# Nanobody mutations against a bacterial DUF4258 domain-containing protein

Target, DUF4258 domain-containing protein: MAVRFHPHAQERMSERGATEDEVKATVQQGEQFAAKFGRTGFRRNFALDGEWRGRHYKTKQVEAYAAQEGTDWLVITVITRFF

Starting nanobody (numbered sequentially): QVQLQESGGGLVQPGGSLRLSCAASGTFFGDLYVGWYRQAPGKERELVASIDFLGNTEYAESVEGRFTISRDNVKNTLYLQMNSLKPEDTAMYYCRDDYTRSWGQGTQVTVSS

Computed backbone of the complex, before any changes:
Amino acid sequence: MAVRFHPHAQERMSERGATEDEVKATVQQGEQFAAKFGRTGFRRNFALDGEWRGRHYKTKQVEAYAAQEGTDWLVITVITRFF
Amino acid sequence: QVQLQESGGGLVQPGGSLRLSCAASGTFFGDLYVGWYRQAPGKERELVASIDFLGNTEYAESVEGRFTISRDNVKNTLYLQMNSLKPEDTAMYYCRDDYTRSWGQGTQVTVSS
Repeated sequence: MAVRFHPHAQERMSERGATEDEVKATVQQGEQFAAKFGRTGFRRNFALDGEWRGRHYKTKQVEAYAAQEGTDWLVITVITRFF
Repeated sequence: QVQLQESGGGLVQPGGSLRLSCAASGTFFGDLYVGWYRQAPGKERELVASIDFLGNTEYAESVEGRFTISRDNVKNTLYLQMNSLKPEDTAMYYCRDDYTRSWGQGTQVTVSS
């Protein structure tokens, strides 16, 4: 099973502070849920205890929305939330 | 933060048409799902239509074939073209951005003879 990234997802990862390792972990080990348009969502929280854009947060949540391609996942977009 | 402003509602006769607009002020508008919801008095808010950034759409069964959702990524604006309007379409219409989980203030659509 491989995790591939749509160019759109790559841009969002950079903009939103999600690393490739975090997104892969989210797809591989995260909570799976059904998403619209035949996609699958994955969600995982990561300990941050650090700054994002000048503000301190304890947790980074990563959500990945992916399309299944055979045995592989194509990540279409990534969402982050900071707490 | 994203702010959402609906417009285009009004009073229209059955069989008429309206085009609703939802303008967004943020940089993350519509990156996941954006959509139109409606709420008639005494009823729960229901999904009318949604669209993602790739252009995939879904519609409530009650509006399929009559309403068209679209978006303009340059203007950062979501639209709902409503044709063949019926009295049961009377409701407050809201747009929603699923990424920010934000709602607009709503625009009233009233269909009466």

All structures and binding outcomes here were computed, and none was checked by experiment.

## T57N

The binder's Thr57, in CDR2, only grazed the target's Phe37. The T57N mutant was predicted to keep its affinity, so the starting design stayed. Asn57 was just as peripheral, which probably explained the small effect, although binder Asp31 stopped packing against target Arg16.

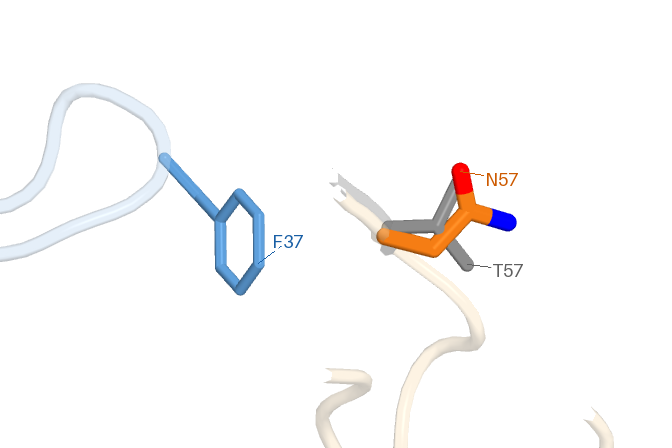
T57N beside target Phe37, with the old side chain gray, the new one orange and target residues blue. These views use one predicted model apiece and draw its polar contacts as dashes; the text counts only contacts that most of the models share.

## Y99D

In CDR3, Tyr99 rested against the target's Arg16 and Ile79. Here was the deal with Y99D: modelled binding was about the same, and it was not kept. Asp99 still touched Ile79 and formed a salt bridge with Arg16, but binder Asp31 lost its own bridge to that arginine. The exchange may have cancelled out.

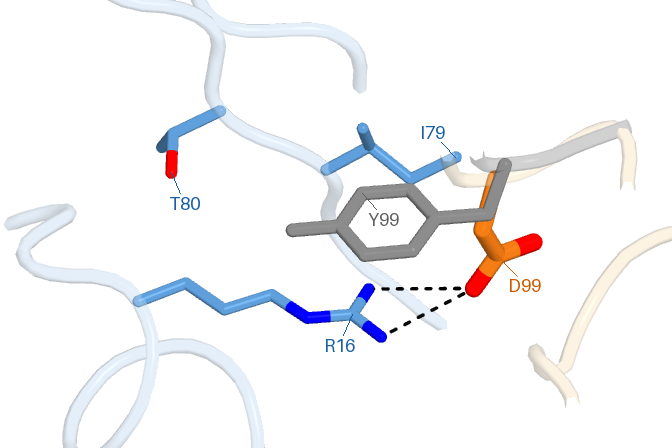
Y99D with target Arg16, Ile79 and Thr80.

## Y33P

Tyr33, in CDR1, lay against target Lys36 and Phe37 and hydrogen-bonded to the Lys36 backbone. The prediction marked Y33P as a better binder, making it the best design so far. Pro33 kept the packing without the hydrogen bond. Lys36 changed binder partners, giving up a hydrogen bond to Ser50 for one to framework Tyr37 and gaining a salt bridge with Asp98. Proline's constrained backbone may have favored this arrangement.

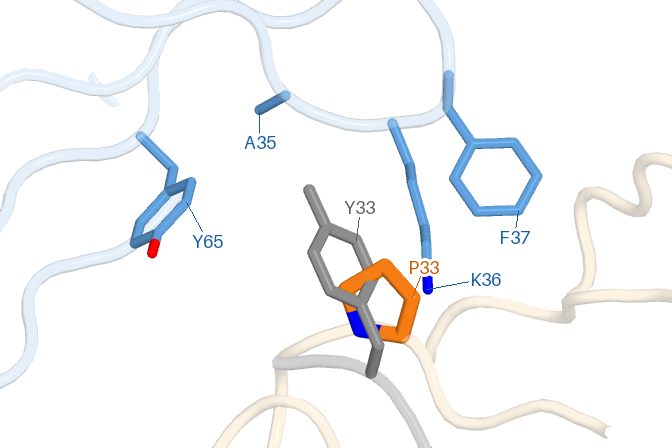
Y33P with target Ala35, Lys36, Phe37 and Tyr65.

## P33F

The new Pro33 sat against target Lys36 and Phe37. The P33F mutant lost predicted affinity, so proline stayed. No reliable complex emerged to explain why. Bulk alone seemed insufficient, since tyrosine had fitted, but phenylalanine offered neither proline's rigidity nor tyrosine's hydroxyl.

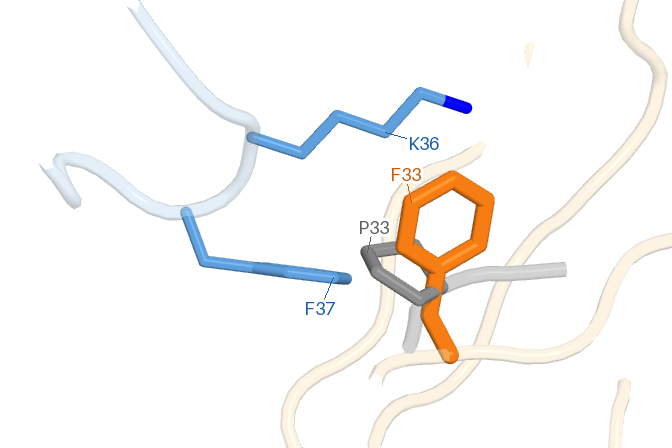
P33F with target Lys36 and Phe37.

## Y99E

Tyr99 still leaned on target Arg16 and Ile79. With Y99E, the model had the nanobody binding better, and this became the best design so far. Glu99 paired with Arg16, packed against Ile79 and made a backbone hydrogen bond to target Arg81. Binder Asp31 also gained a salt bridge with target Arg12. Glutamate's extra reach over aspartate probably let it share Arg16 with Asp31.

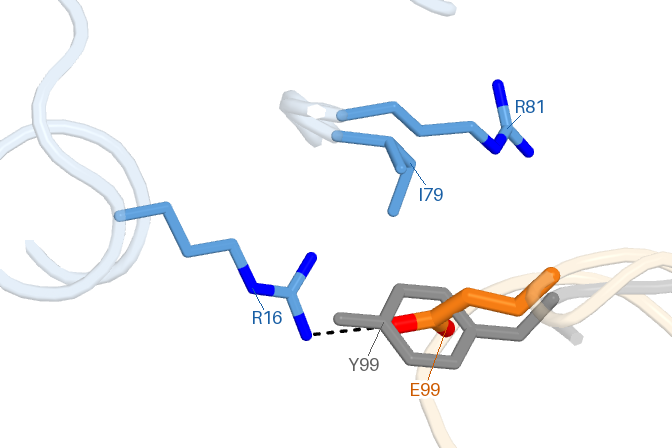
Y99E with target Arg16, Ile79 and Arg81.

## F53E

Phe53, in CDR2, packed against the target's His8 and Ile76. F53E came out of the calculation as a worse binder and was set aside. Glu53 formed a salt bridge with target Arg39 but left His8 and Ile76. In this background, the charge pair apparently did not repay the lost packing.

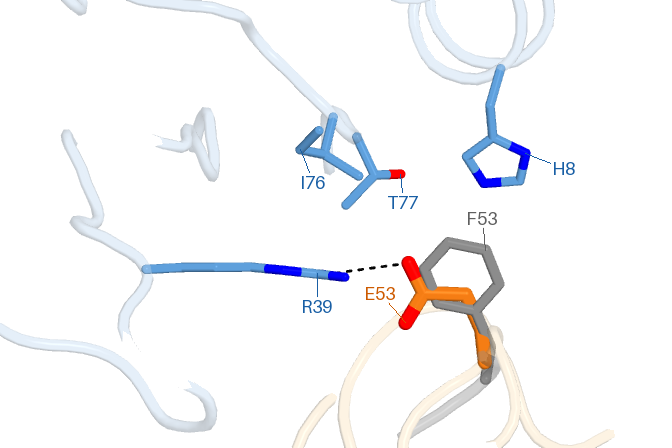
F53E with target His8, Arg39, Ile76 and Thr77.

## N56V

The binder's Asn56, also in CDR2, touched target Phe37. The N56V mutant was expected to lose affinity and was dropped. Val56 still touched Phe37, and binder Asp52 even gained a salt bridge with target Arg39, so the contacts did not explain the decline.

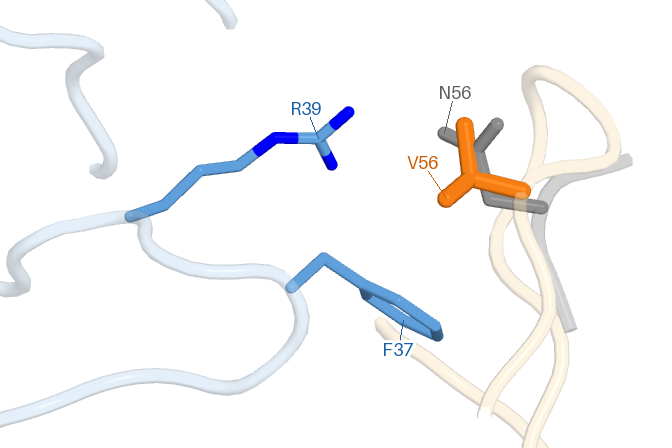
N56V with target Phe37 and Arg39.

## L32F

Leu32, in CDR1, nestled against the target's Tyr65 and Ile79. The story with L32F was far worse predicted binding, so leucine stayed. The mutant could not be placed on the target with confidence. A larger, rigid ring may have crowded a hydrophobic patch that suited leucine.

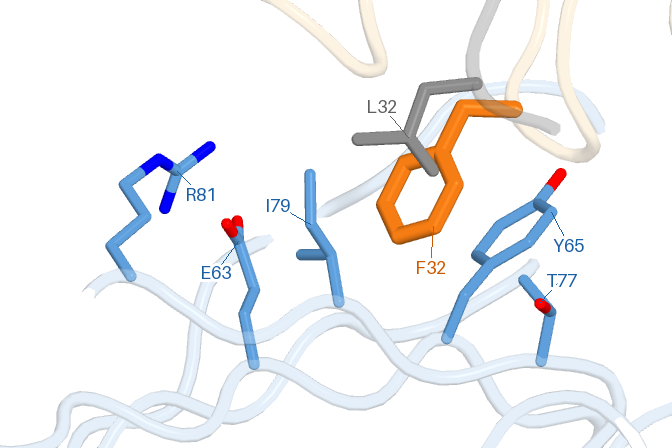
L32F with target Glu63, Tyr65, Thr77, Ile79 and Arg81.

## D52V

Asp52, in CDR2, lay against target Phe37. D52V was modelled as a far worse binder and was discarded. Its binding position was uncertain, but valine may have disturbed the loop or removed a useful negative charge near target Arg39.

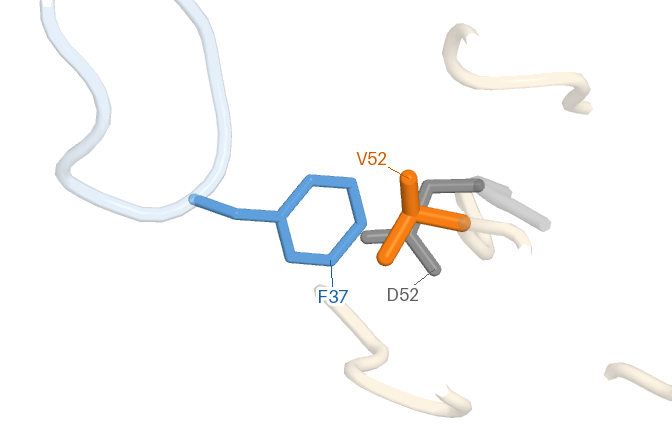
D52V with target Phe37.

## L32Y+D52E

This mutant changed both Leu32, which contacted target Tyr65 and Ile79, and Asp52, which contacted target Phe37. It lost a great deal of predicted affinity and was not kept. No dependable complex resulted. Tyr32 might have crowded its site, as suspected for phenylalanine, but the longer Glu52 could also have contributed.

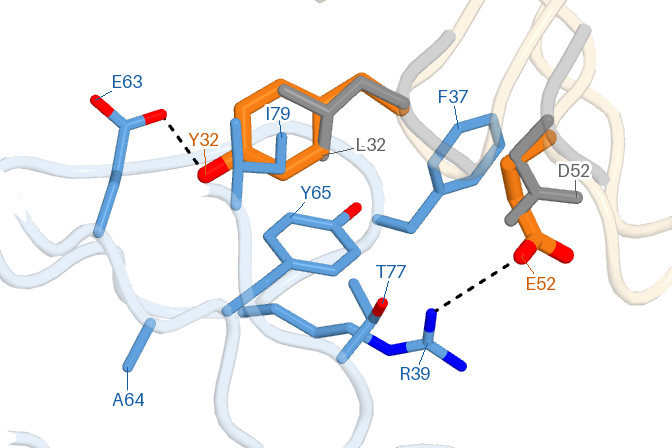
L32Y+D52E with target Phe37, Arg39, Tyr65 and Ile79 among the residues drawn.

## D31F+L32P

Asp31, in CDR1, hydrogen-bonded to target His8 and Thr77 and formed salt bridges with Arg12 and Arg16, while Leu32 packed against Tyr65 and Ile79. For D31F+L32P, the computed answer was far worse binding, and both originals stayed. No trustworthy binding position was found. Phenylalanine could not replace those polar interactions, and proline may have distorted the loop, but their effects could not be separated.

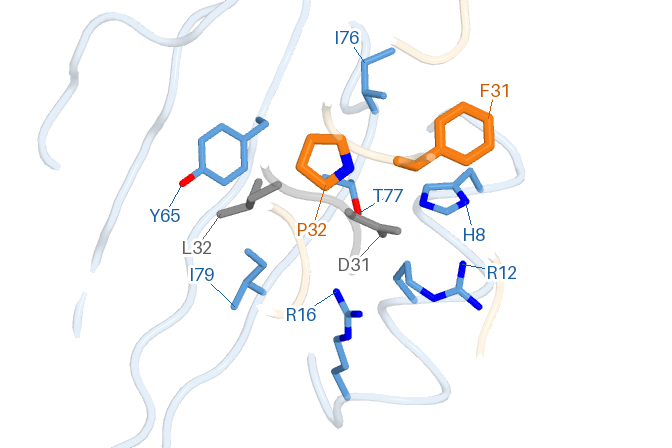
D31F+L32P with target His8, Arg12, Arg16, Tyr65, Ile76, Thr77 and Ile79.

## P33L+D98N

Pro33 touched target Lys36 and Phe37, and CDR3's Asp98 paired with that lysine. The model read P33L+D98N as a far worse binder, so it was dropped. Leu33 kept the packing, but neutral Asn98 made no lasting target contact. Lys36 paired with binder Glu58 instead and lost its hydrogen bond to binder Tyr37. Losing the charge, the proline or both could have been responsible.

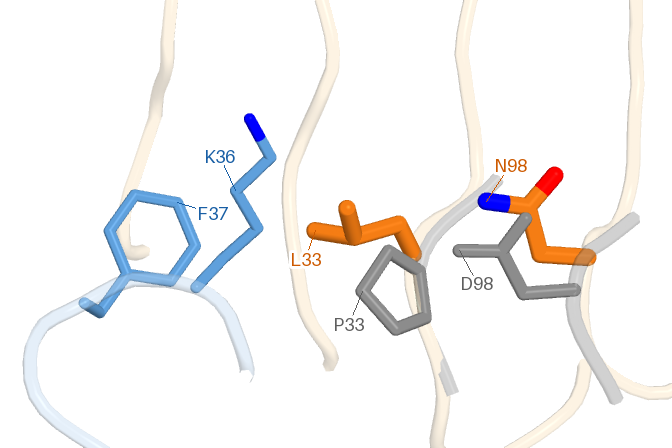
P33L+D98N with target Lys36 and Phe37.

## L32Y+S50W

Leu32 rested on target Tyr65 and Ile79, whereas CDR2's Ser50 only brushed target Lys36 and Phe37. The L32Y+S50W mutant's predicted affinity fell sharply, and it was discarded. Its placement on the target was unreliable. Both mutations added considerable bulk, and either might have kept the surfaces from meeting.

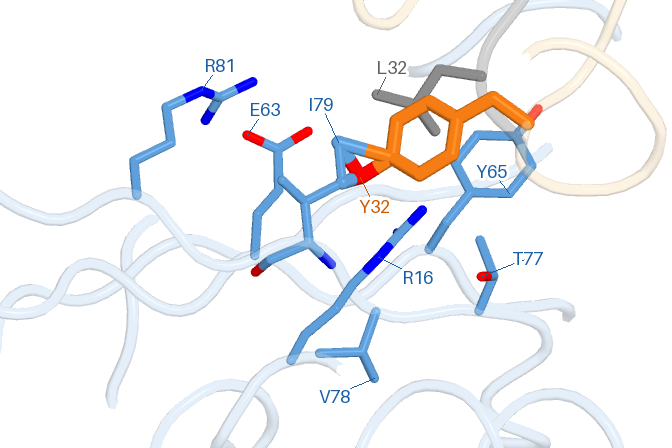
L32Y with target Tyr65, Ile79 and neighbors including Arg16 and Arg81.

## F29I+F53E

Phe29, in CDR1, had no persistent target contact, while Phe53 packed against target His8 and Ile76. Here was the deal with F29I+F53E: it was predicted to bind far better and became the best design so far.

Ile29 made no persistent contact either. Glu53, however, now packed against target His8, Ile76 and Thr77, hydrogen-bonded to Thr77 and formed a salt bridge with Arg39. Binder Asp31 switched to a backbone hydrogen bond with Thr77, and binder Phe28 settled against target Arg12.

F53E alone had been predicted to hurt the same parent, so Ile29 mattered, perhaps by reshaping CDR1 so that Glu53 could fit. F29I was never tried alone, leaving its independent effect unknown.

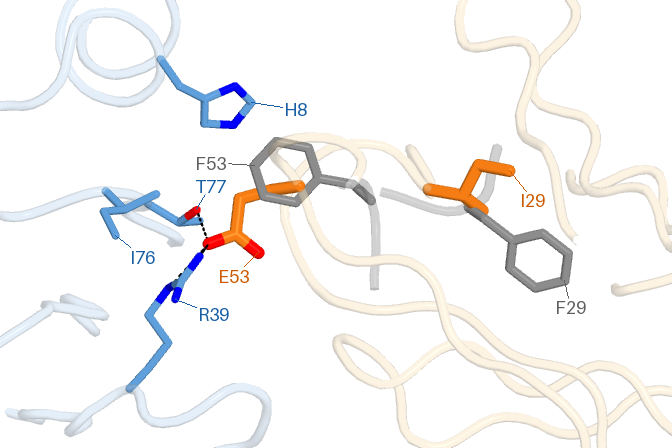
F29I+F53E with target His8, Arg39, Ile76 and Thr77.

## D52V with Ile29 and Glu53 present

In this background, Asp52 both touched target Phe37 and formed a salt bridge with Arg39. D52V was predicted to make a far worse binder and was not kept. Again, no convincing complex emerged. Valine had also fared badly when the parent lacked that bridge, so aspartate probably contributed something more, such as support for the CDR2 turn.

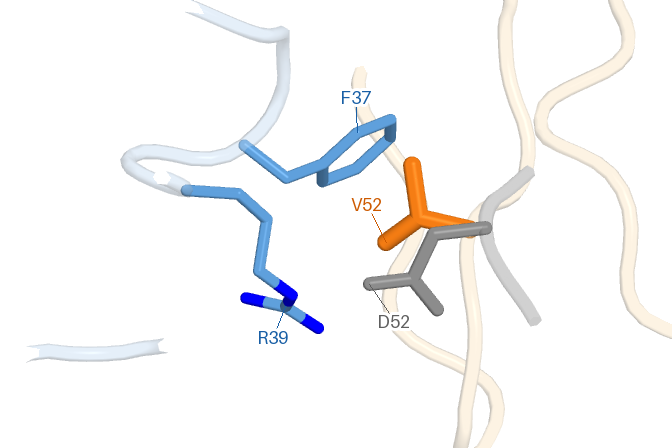
D52V laid onto the earlier design's pose, with target Phe37 and Arg39.

## P33V

Pro33 still packed against target Lys36 and Phe37. The P33V mutant lost much of its computed affinity, so proline remained. Val33 touched the same residues, but binder Phe28 left target Arg12 and binder Asp31 lost its hydrogen bond to target His8. Those changes along CDR1 suggested that proline helped hold the loop's shape.

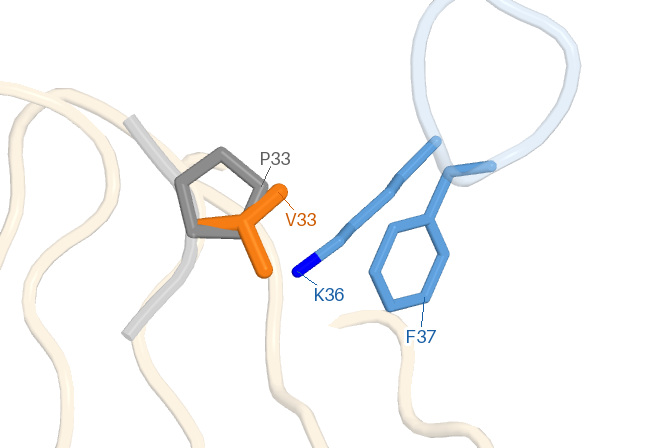
P33V with target Lys36 and Phe37.

## E53D

Glu53 packed against target His8, Ile76 and Thr77, with a hydrogen bond to Thr77 and a salt bridge to Arg39. When it came to E53D, modelled binding was far worse, and glutamate stayed. Asp53 kept the salt bridge and hydrogen-bonded to His8, but lost the Ile76 packing and the Thr77 hydrogen bond. Binder Asp31 also lost its hydrogen bond to His8, and binder Leu54 left target His6. Reach apparently mattered as well as charge.

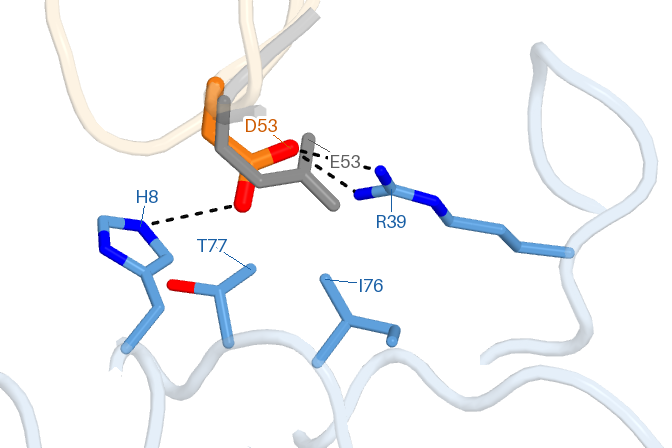
E53D with target His8, Arg39, Ile76 and Thr77.

## What the predictions favored

The best design overall carried F29I+Y33P+F53E+Y99E and was predicted to bind far better than the start, with a confidently modelled interface.

Its sequence: QVQLQESGGGLVQPGGSLRLSCAASGTFIGDLPVGWYRQAPGKERELVASIDELGNTEYAESVEGRFTISRDNVKNTLYLQMNSLKPEDTAMYYCRDDETRSWGQGTQVTVSS

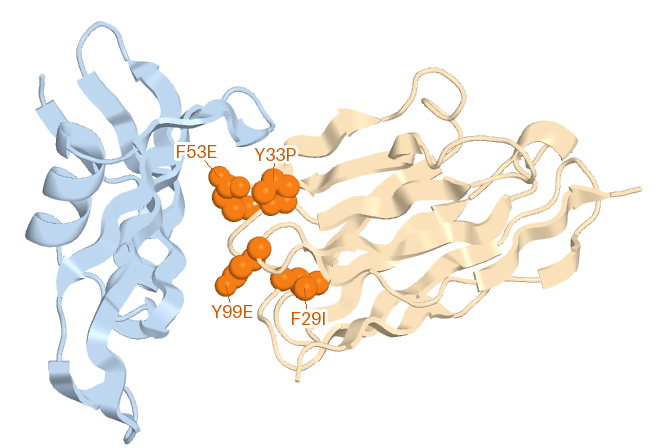
The whole final complex, with the target pale blue, the binder pale orange and side chains that differ from the start as orange spheres.

The predictions favored acidic binder residues facing this target's basic surface: Asp31 at Arg12 and Arg16, Glu99 at Arg16, Asp52 and Glu53 at Arg39, and Asp98 at Lys36. Length counted too, since glutamate did better than aspartate at both 53 and 99, and Glu53 helped only alongside Ile29.

They also favored compact packing, with binder Leu32 against target Tyr65 and Ile79, and binder Pro33 against target Lys36 and Phe37. The choices to avoid were an aromatic ring at 32, phenylalanine or valine at 33, and valine at 52 or 56. Removing the charge at 31 or 98, or putting tryptophan at 50, also looked risky, though each was tried only with another mutation. Overall, the modelled target preferred negative charges that could reach its arginines and lysine while preserving the packing around them.